# Side-chain edits in a nanobody designed against bacterial L-dopachrome isomerase

The starting design is a nanobody that sits across a patch of helices and loops on its target, a bacterial L-dopachrome isomerase. All structures and binding effects described here are computed, and none is measured.

Target sequence: MPLLTLRTNVPIAEADQIALMAELSHQMASALGKPESYVMVTLEAGRAMMFGGSESPTVLLQLKSLGLGTDQTNGLSELLSALVETNLGIPADRTYIEFSSPERAFWGWNGKTFA

Starting design: QVQLVESGGGVVQPGRSLRLSCAASGFTVSTSGSGWYRQAPGKQRELVASIYRFRPGPNYADSVKGRFTISRDNSKNTMYLQMNSLKPEDTAVYYCAKMTVSPSRGISFYWGQGTQVTVSS

Computed backbone of the complex, before any changes:
């Protein structure tokens, strides 16, 4: 049920995008305590982006997950920021992360909802 | 066990060159955020140059751009820092480092012991 979206102005070769998504998928399953079979990762590299008036490396992350509690988001922010910094060299102060927890009836899969 | 061993430091005149080496063990340099840092007396340790797994090209501090070149030899699991056109302000202890995501979800570093570079007339 987790969806991680990563959008960055850092260009990433296609084979490396696949490897990064695999790493992120594994890390999200572990950090959220959810089966990796329900984890989706999407990645948009090399996009036009500006943060603070600068085109220096920056990233927007969006993590949507059923049952995501506000008590988890600070630790997830540390983890996700560390992952993009160690893998992409994007500083934590140039990383935005949006967290959301959809209502179960608003999250569909396999022709149904999780309601 | 992660280990990093620097070598190649010394005393040189301004305008000269040095090449530093960092032999790594216990991890693969090509799959990790790694780089060179330096610390001058009384100053904070600062980034000099870095390489990342998925980012194309190295990152350099503005003060060394065009003069220093970071590289790696994956067959030897070794990083290098070629330092050209050295200036007295480059005098520092130079460290190689590996970045990692700690079990507590932050970034932590493994450091080498450091190698002294002194640029003086």
């Amino acid at each position: 049920m987790p969806l991680l979206t990563l959008r960055t102005n850092v260009p990433i070769a296609e084979a490396d995008q696949i490897a990064l998504m695999a790493e992120l998928s594994h890390q999200m399953a572990s950090a959220l305590g959810k089966p990796e079979s329900y984890v989706m990762v999407t990645l948009e590299a090399g996009r036009a982006m500006m943060f603070g008036g600068s085109e220096s490396p920056t990233v927007l992350l969006q993590l949507k997950s059923l049952g995501l509690g506000t008590d988890q988001t600070n630790g997830l922010s540390e983890l996700l920021s560390a992952l993009v910094e160690t893998n992409l060299g994007i500083p934590a102060d140039r990383t935005y992360i949006e967290f959301s927890s959809p209502e179960r009836a608003f999250w569909g899969w396999n022709g149904k909802t999780f309601a | 066990q992660v280990q990093l061993v620097e070598s190649g430091g010394g005393v040189v005149q301004p305008g000269r060159s040095l090449r530093l080496s960092c032999a790594a063990s216990g991890f693969t340099v090509s799959t990790s955020g790694s780089g060179w840092y330096r610390q001058a007396p009384g100053k904070q340790r600062e980034l000099v140059a870095s390489i990342y797994r998925f980012r194309p090209g190295p990152n350099y501090a503005d003060s060394v751009k065009g003069r220093f070149t970071i590289s790696r030899d994956n067959s030897k699991n070794t990083m290098y820092l070629q330092m050209n056109s050295l200036k007295p302000e480059d005098t520092a202890v130079y460290y190689c480092a590996k970045m990692t995501v700690s079990p507590s979800r932050g970034i932590s570093f493994y450091w080498g012991q450091g190698t002294q570079v002194t640029v003086s007339s």

Numbering is sequential along each chain and follows no antibody scheme. In the binder's CDR2, Tyr52, Phe54, Arg55 and Pro56 cover target Val10, Pro11, the helix around Leu20 and the stretch from Asn87 to Gly89. In CDR3, Met99, Val101, Arg105 and Ile107 lie along the target helix from Gly75 to Thr86. Each step is compared with the template, the best design up to that point.

## 1. G33S

With G33S, the variant is predicted to outperform the template as a binder. Gly33 in CDR1 only grazes target Thr86, whereas serine hydrogen-bonds to its backbone. Binder Arg105 also gains a hydrogen bond to the backbone of target Gly75. The small hydroxyl side chain probably anchors CDR1 without crowding the helix, and the edit is carried forward.

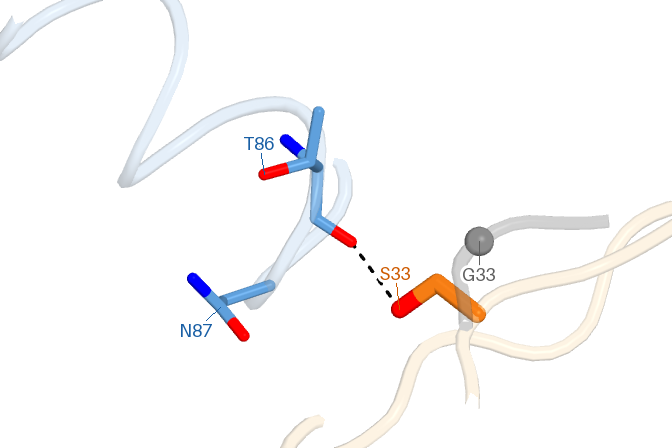
G33S beside target Thr86 and Asn87, with the old residue in gray, the new side chain in orange and target residues in blue. The close-ups each come from a single predicted structure, whose polar contacts are dashed; a bond that most other predictions lack is treated as absent in the text.

## 2. R55T

After R55T, predicted binding is reduced. Threonine still rests against target Val10 and Leu88 but lacks arginine's hydrogen bond to the Gly89 backbone, and binder Arg105 loses its bond to target Gly75. Arginine's reach or charge may matter here, and the template keeps it.

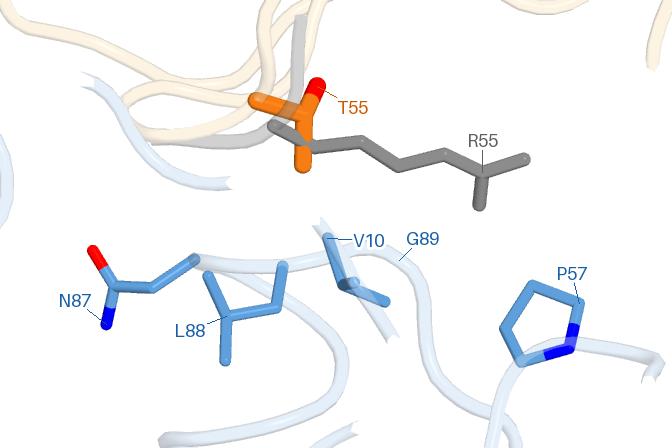
R55T with target Val10, Leu88 and Gly89.

## 3. Y52T/R53L/R55K

Making Y52T/R53L/R55K sends predicted binding sharply down. In the template, Tyr52 lies against target Leu88 and Gly89, Arg53 skims Asp16 and Asn87, and Arg55 bridges Val10, Leu88 and Gly89. The variant cannot be placed reliably on the target, so its contacts are unknown and no single edit can be blamed. None is kept.

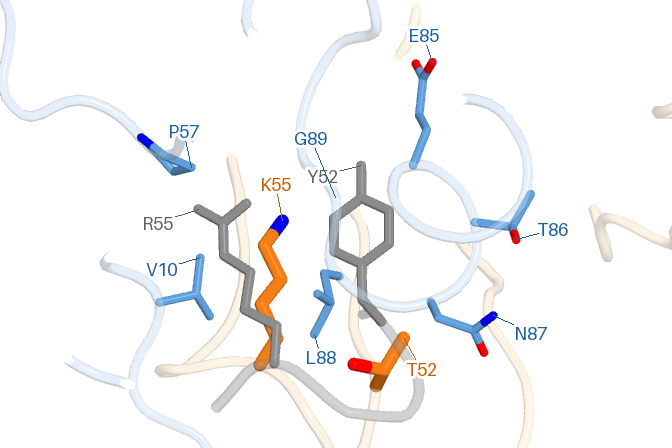
R55K and Y52T, laid onto the template's pose, near target Val10, Leu88 and Gly89.

## 4. F54L

The computed verdict on F54L is detrimental. Leucine preserves the backbone hydrogen bond with target Asn87 and the packing against Asp16, Leu20 and Asn87, but no longer reaches Ala19. Binder Arg53 gains a hydrogen bond to target Asn87, while binder Arg105 lets go of Gly75. The broad aromatic ring probably fits this helical surface better, and Phe54 stays.

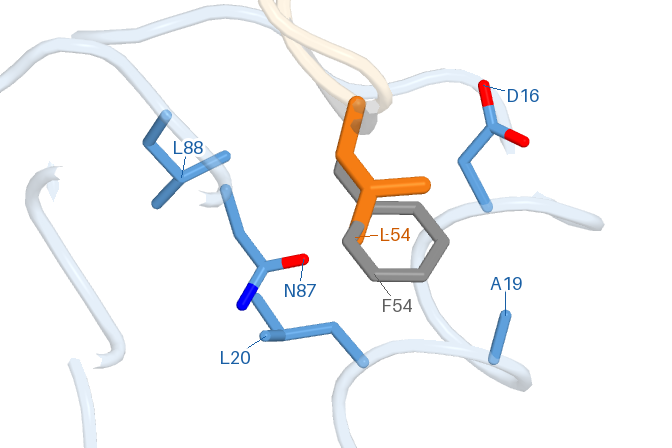
F54L among target Asp16, Ala19, Leu20 and Asn87.

## 5. I107L

With I107L, the variant is expected to roughly match the template. Isoleucine touches target Ala82, Glu85 and Thr86, while leucine meets only Glu85. Binder Ser33 settles against target Thr86, and binder Arg105 loses its hold on Gly75 and Leu79. The lost contacts appear to be cheap or compensated, and the template is unchanged.

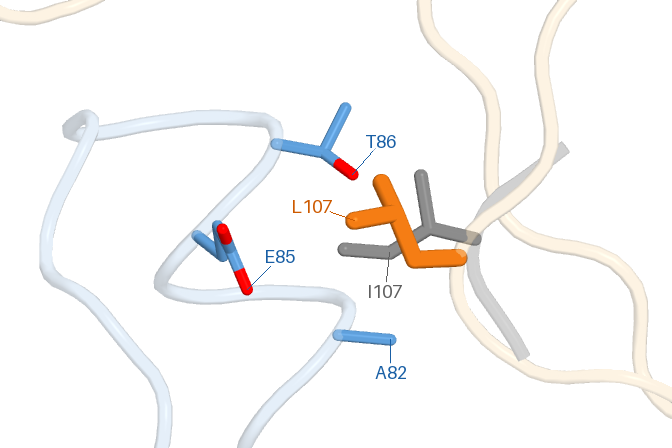
I107L beside target Ala82, Glu85 and Thr86.

## 6. I107Q

After I107Q, predicted binding is improved. Like leucine, glutamine packs only against target Glu85, with the same shifts at binder Ser33 and Arg105, but it also hydrogen-bonds to target Thr86. The comparison suggests that an amide suits this polar part of the helix better than a hydrocarbon does. Gln107 joins the template.

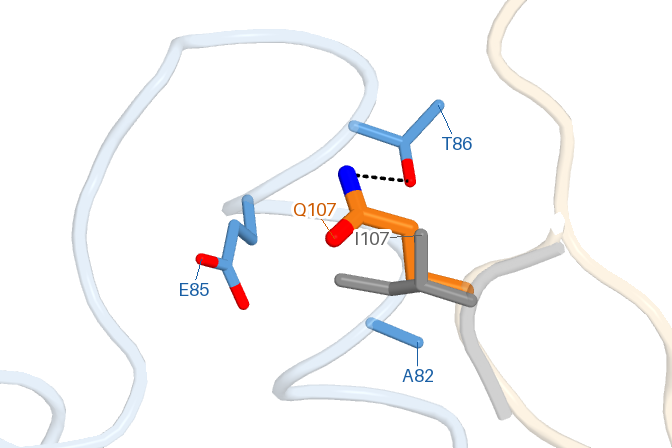
I107Q beside target Ala82, Glu85 and Thr86.

## 7. F54L

Making F54L in the template that now carries Gln107 lowers predicted binding. Contact with target Ala19 again disappears, and binder Arg53 again gains a hydrogen bond to target Asn87. The preference for phenylalanine holds in both backgrounds, so the edit is dropped.

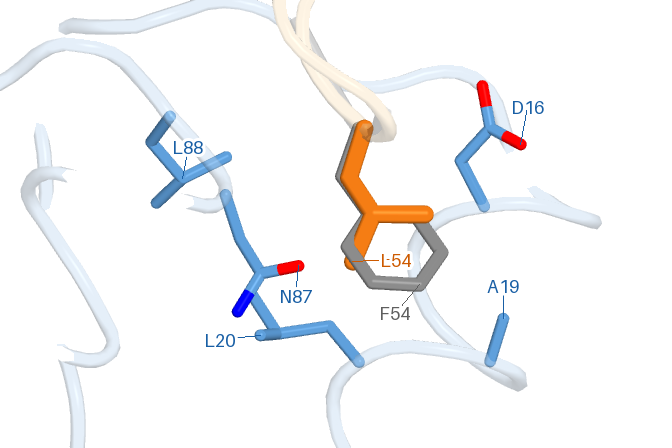
F54L with target Asp16, Ala19, Leu20 and Asn87.

## 8. P56E/G106R/S108D

The computed verdict on P56E/G106R/S108D is beneficial. Glu56 keeps proline's packing against target Pro11 and adds a backbone-to-backbone hydrogen bond with it, plausibly because glutamate has the backbone NH that proline lacks. Binder position 106 still only brushes target Ala82, and position 108 makes no lasting contact.

Binder Arg55 shifts its hydrogen bond from the backbone of target Gly89 to that of Leu88. Binder Arg105 regains its bond and packing at Gly75, while binder Ser33 loses its packing against Thr86. The edits are not tested separately, so they share the credit, and all three are carried forward.

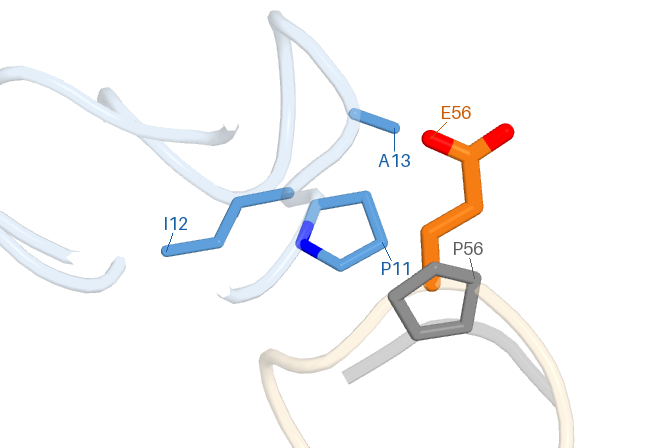
P56E beside target Pro11, Ile12 and Ala13.

## 9. V101I

With V101I, the variant is predicted to bind about as well as the template. Isoleucine covers the same target residues as valine, Ala82, Leu83 and Thr86, while binder Arg105 loses its packing against Gly75. The extra carbon seems tolerated but adds nothing, and Val101 stays.

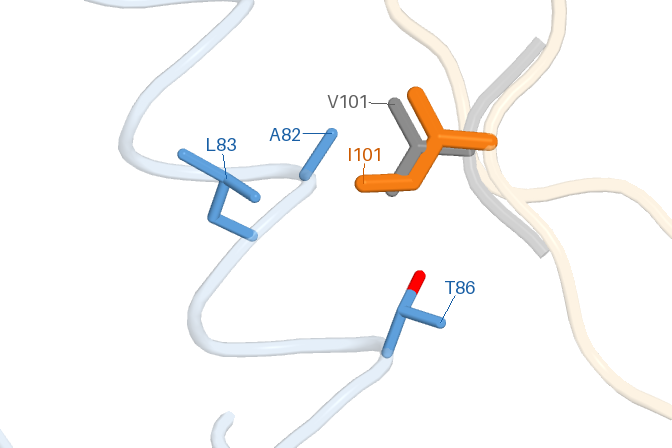
V101I against target Ala82, Leu83 and Thr86.

## 10. R55M/E56Q/V101M

After R55M/E56Q/V101M, predicted binding is greatly reduced. Met55 retains target Val10 but gives up both the packing and the hydrogen bond at Leu88. Gln56 keeps the contacts with target Pro11 and adds Ile12, Met101 loses target Leu83, and binder Arg105 stops packing against Gly75. Losing both target leucines is a plausible cause, though the effects of the edits cannot be separated. The template stands.

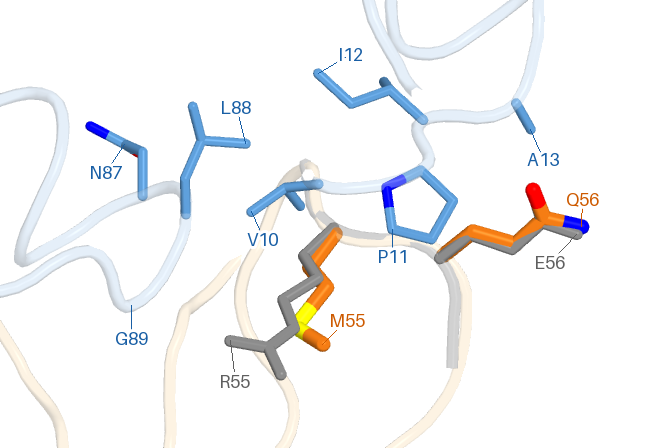
R55M and E56Q with target Val10, Pro11, Ile12 and Leu88.

## 11. R55N

Making R55N brings predicted binding down. Like arginine, asparagine lies against target Val10 and Leu88 and hydrogen-bonds to the Leu88 backbone. Binder Glu56 even gains contact with target Ile12 and a bond to the Ala13 backbone. The contacts therefore do not explain the loss, although a need for length or positive charge would fit both this edit and R55T. Arg55 is retained.

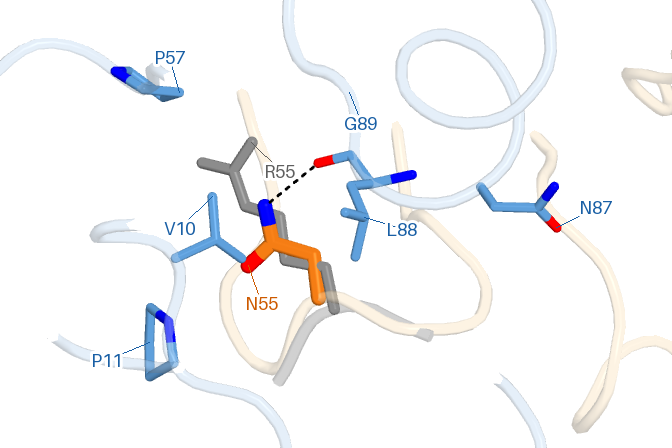
R55N with target Val10, Pro11, Leu88 and Gly89.

## 12. Y52F

The computed verdict on Y52F is inconsequential. Either ring rests on target Leu88 and Gly89, and binder Glu56 picks up contact with Ile12. The tyrosine hydroxyl appears dispensable, but with no gain the template keeps Tyr52.

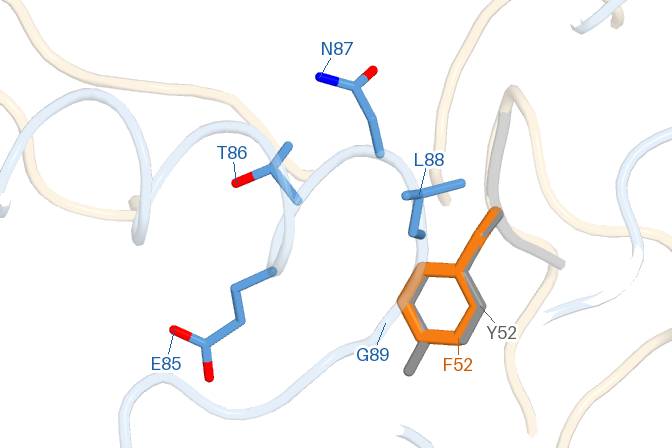
Y52F beside the target segment from Glu85 to Gly89.

## 13. S34M/T100V/R105Y

With S34M/T100V/R105Y, the variant is expected to be about level with the template. Binder position 34 still has no stable contact, and position 100 still only grazes target Thr86. Tyr105 covers target Gly75, Glu78 and Leu79 as arginine does, without the hydrogen bond to the Gly75 backbone. That bond may be worth little, unless the other edits offset its loss. None is adopted.

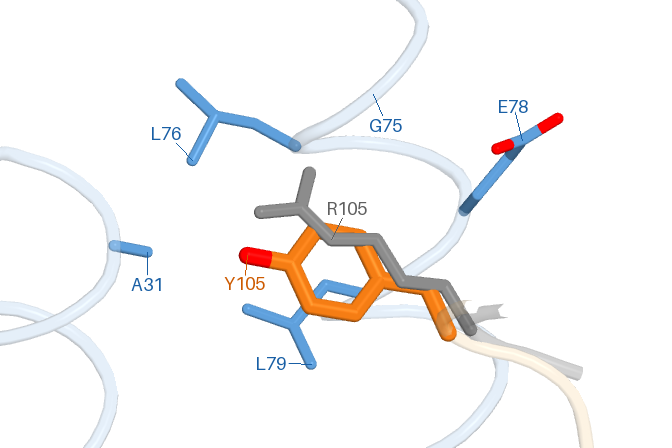
R105Y against target Gly75, Glu78 and Leu79.

## 14. F54M

After F54M, predicted binding is reduced. Methionine keeps all of phenylalanine's target partners, including Ala19. Binder Arg53 adds a hydrogen bond to target Asn87, and binder Glu56 adds contacts with Ile12 and Ala13. Lost contacts cannot account for this result. Together with F54L, it suggests that the flat, rigid ring itself matters, and Phe54 remains.

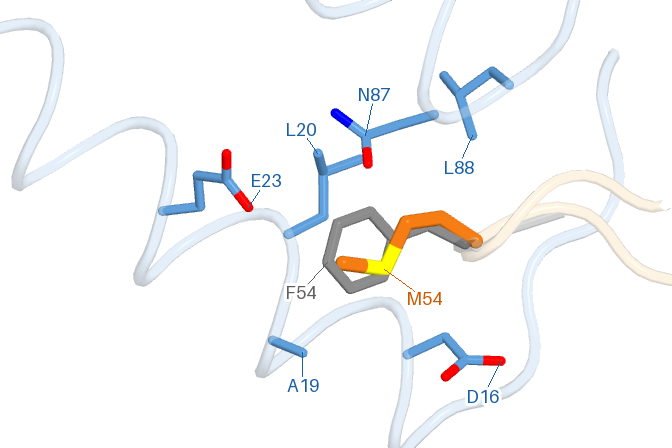
F54M among target Asp16, Ala19, Leu20, Glu23 and Asn87.

## 15. S104R

Making S104R leaves predicted binding about where it is. Serine only skims target Glu78, and arginine finds no consistent partner despite carrying the opposite charge to that glutamate. The position seems peripheral, and the edit is not kept.

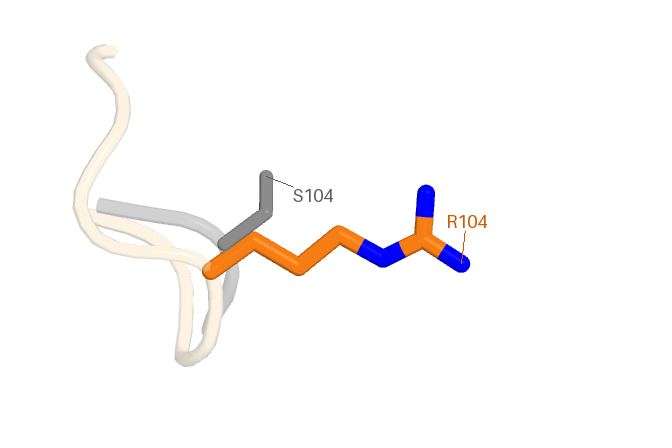
S104R, with no target residue close enough to be drawn.

## 16. V101R

The computed verdict on V101R is strongly detrimental. Valine's packing against target Ala82, Leu83 and Thr86 gives way to glancing contact with Gln27, Ala82 and Leu83, and binder Arg105 loses its packing against Gly75. A long, charged side chain probably cannot settle on this largely nonpolar patch. Val101 stays.

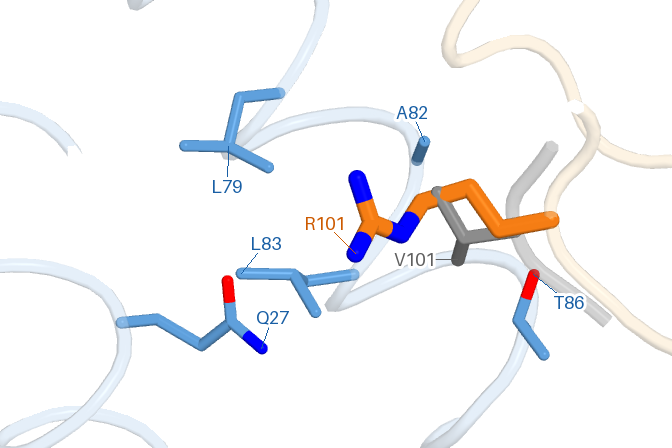
V101R with target Gln27, Ala82, Leu83 and Thr86.

## The final design and what the target favors

The best design overall is the variant from step 8. It carries G33S/P56E/G106R/I107Q/S108D and is predicted to bind far better than the starting design, with a confidently modelled interface.

Final design: QVQLVESGGGVVQPGRSLRLSCAASGFTVSTSSSGWYRQAPGKQRELVASIYRFREGPNYADSVKGRFTISRDNSKNTMYLQMNSLKPEDTAVYYCAKMTVSPSRRQDFYWGQGTQVTVSS

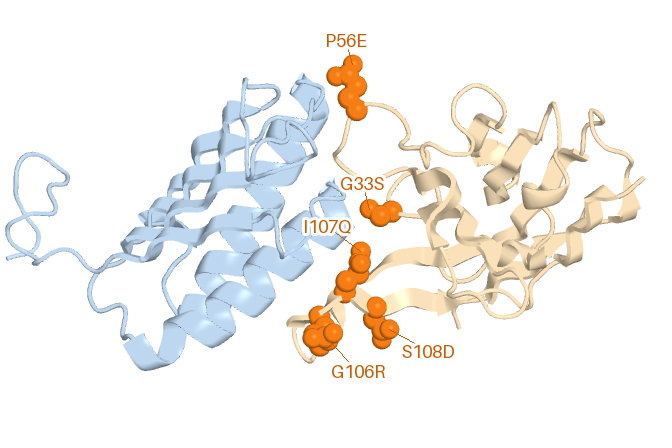
The whole final complex, with the target in pale blue, the binder in pale orange and side chains that differ from the start as orange spheres.

The predictions favor an interface carried by binder Phe54, Arg55 and Val101. Position 54 does best with an aromatic ring against target Asp16, Ala19, Leu20 and Asn87, and position 55 with arginine across Val10 and Leu88. Position 101 suits a compact, branched hydrophobe, valine or isoleucine, on target Ala82, Leu83 and Thr86. Either tyrosine or phenylalanine serves at position 52.

Around this core, the predictions favor polar binder residues: serine at 33 for the target Thr86 backbone, and glutamine at 107 against Glu85, although its hydrogen bond to Thr86 is not evident in the final model. They also favor Glu56, which pairs with the target Pro11 backbone, as part of a set with Arg106 and Asp108. Binder positions 104 and 105 appear more permissive.

The changes to avoid, by these predictions, are leucine or methionine at 54, short neutral residues at 55 and especially arginine at 101, along with the combined edits Y52T/R53L/R55K and R55M/E56Q/V101M.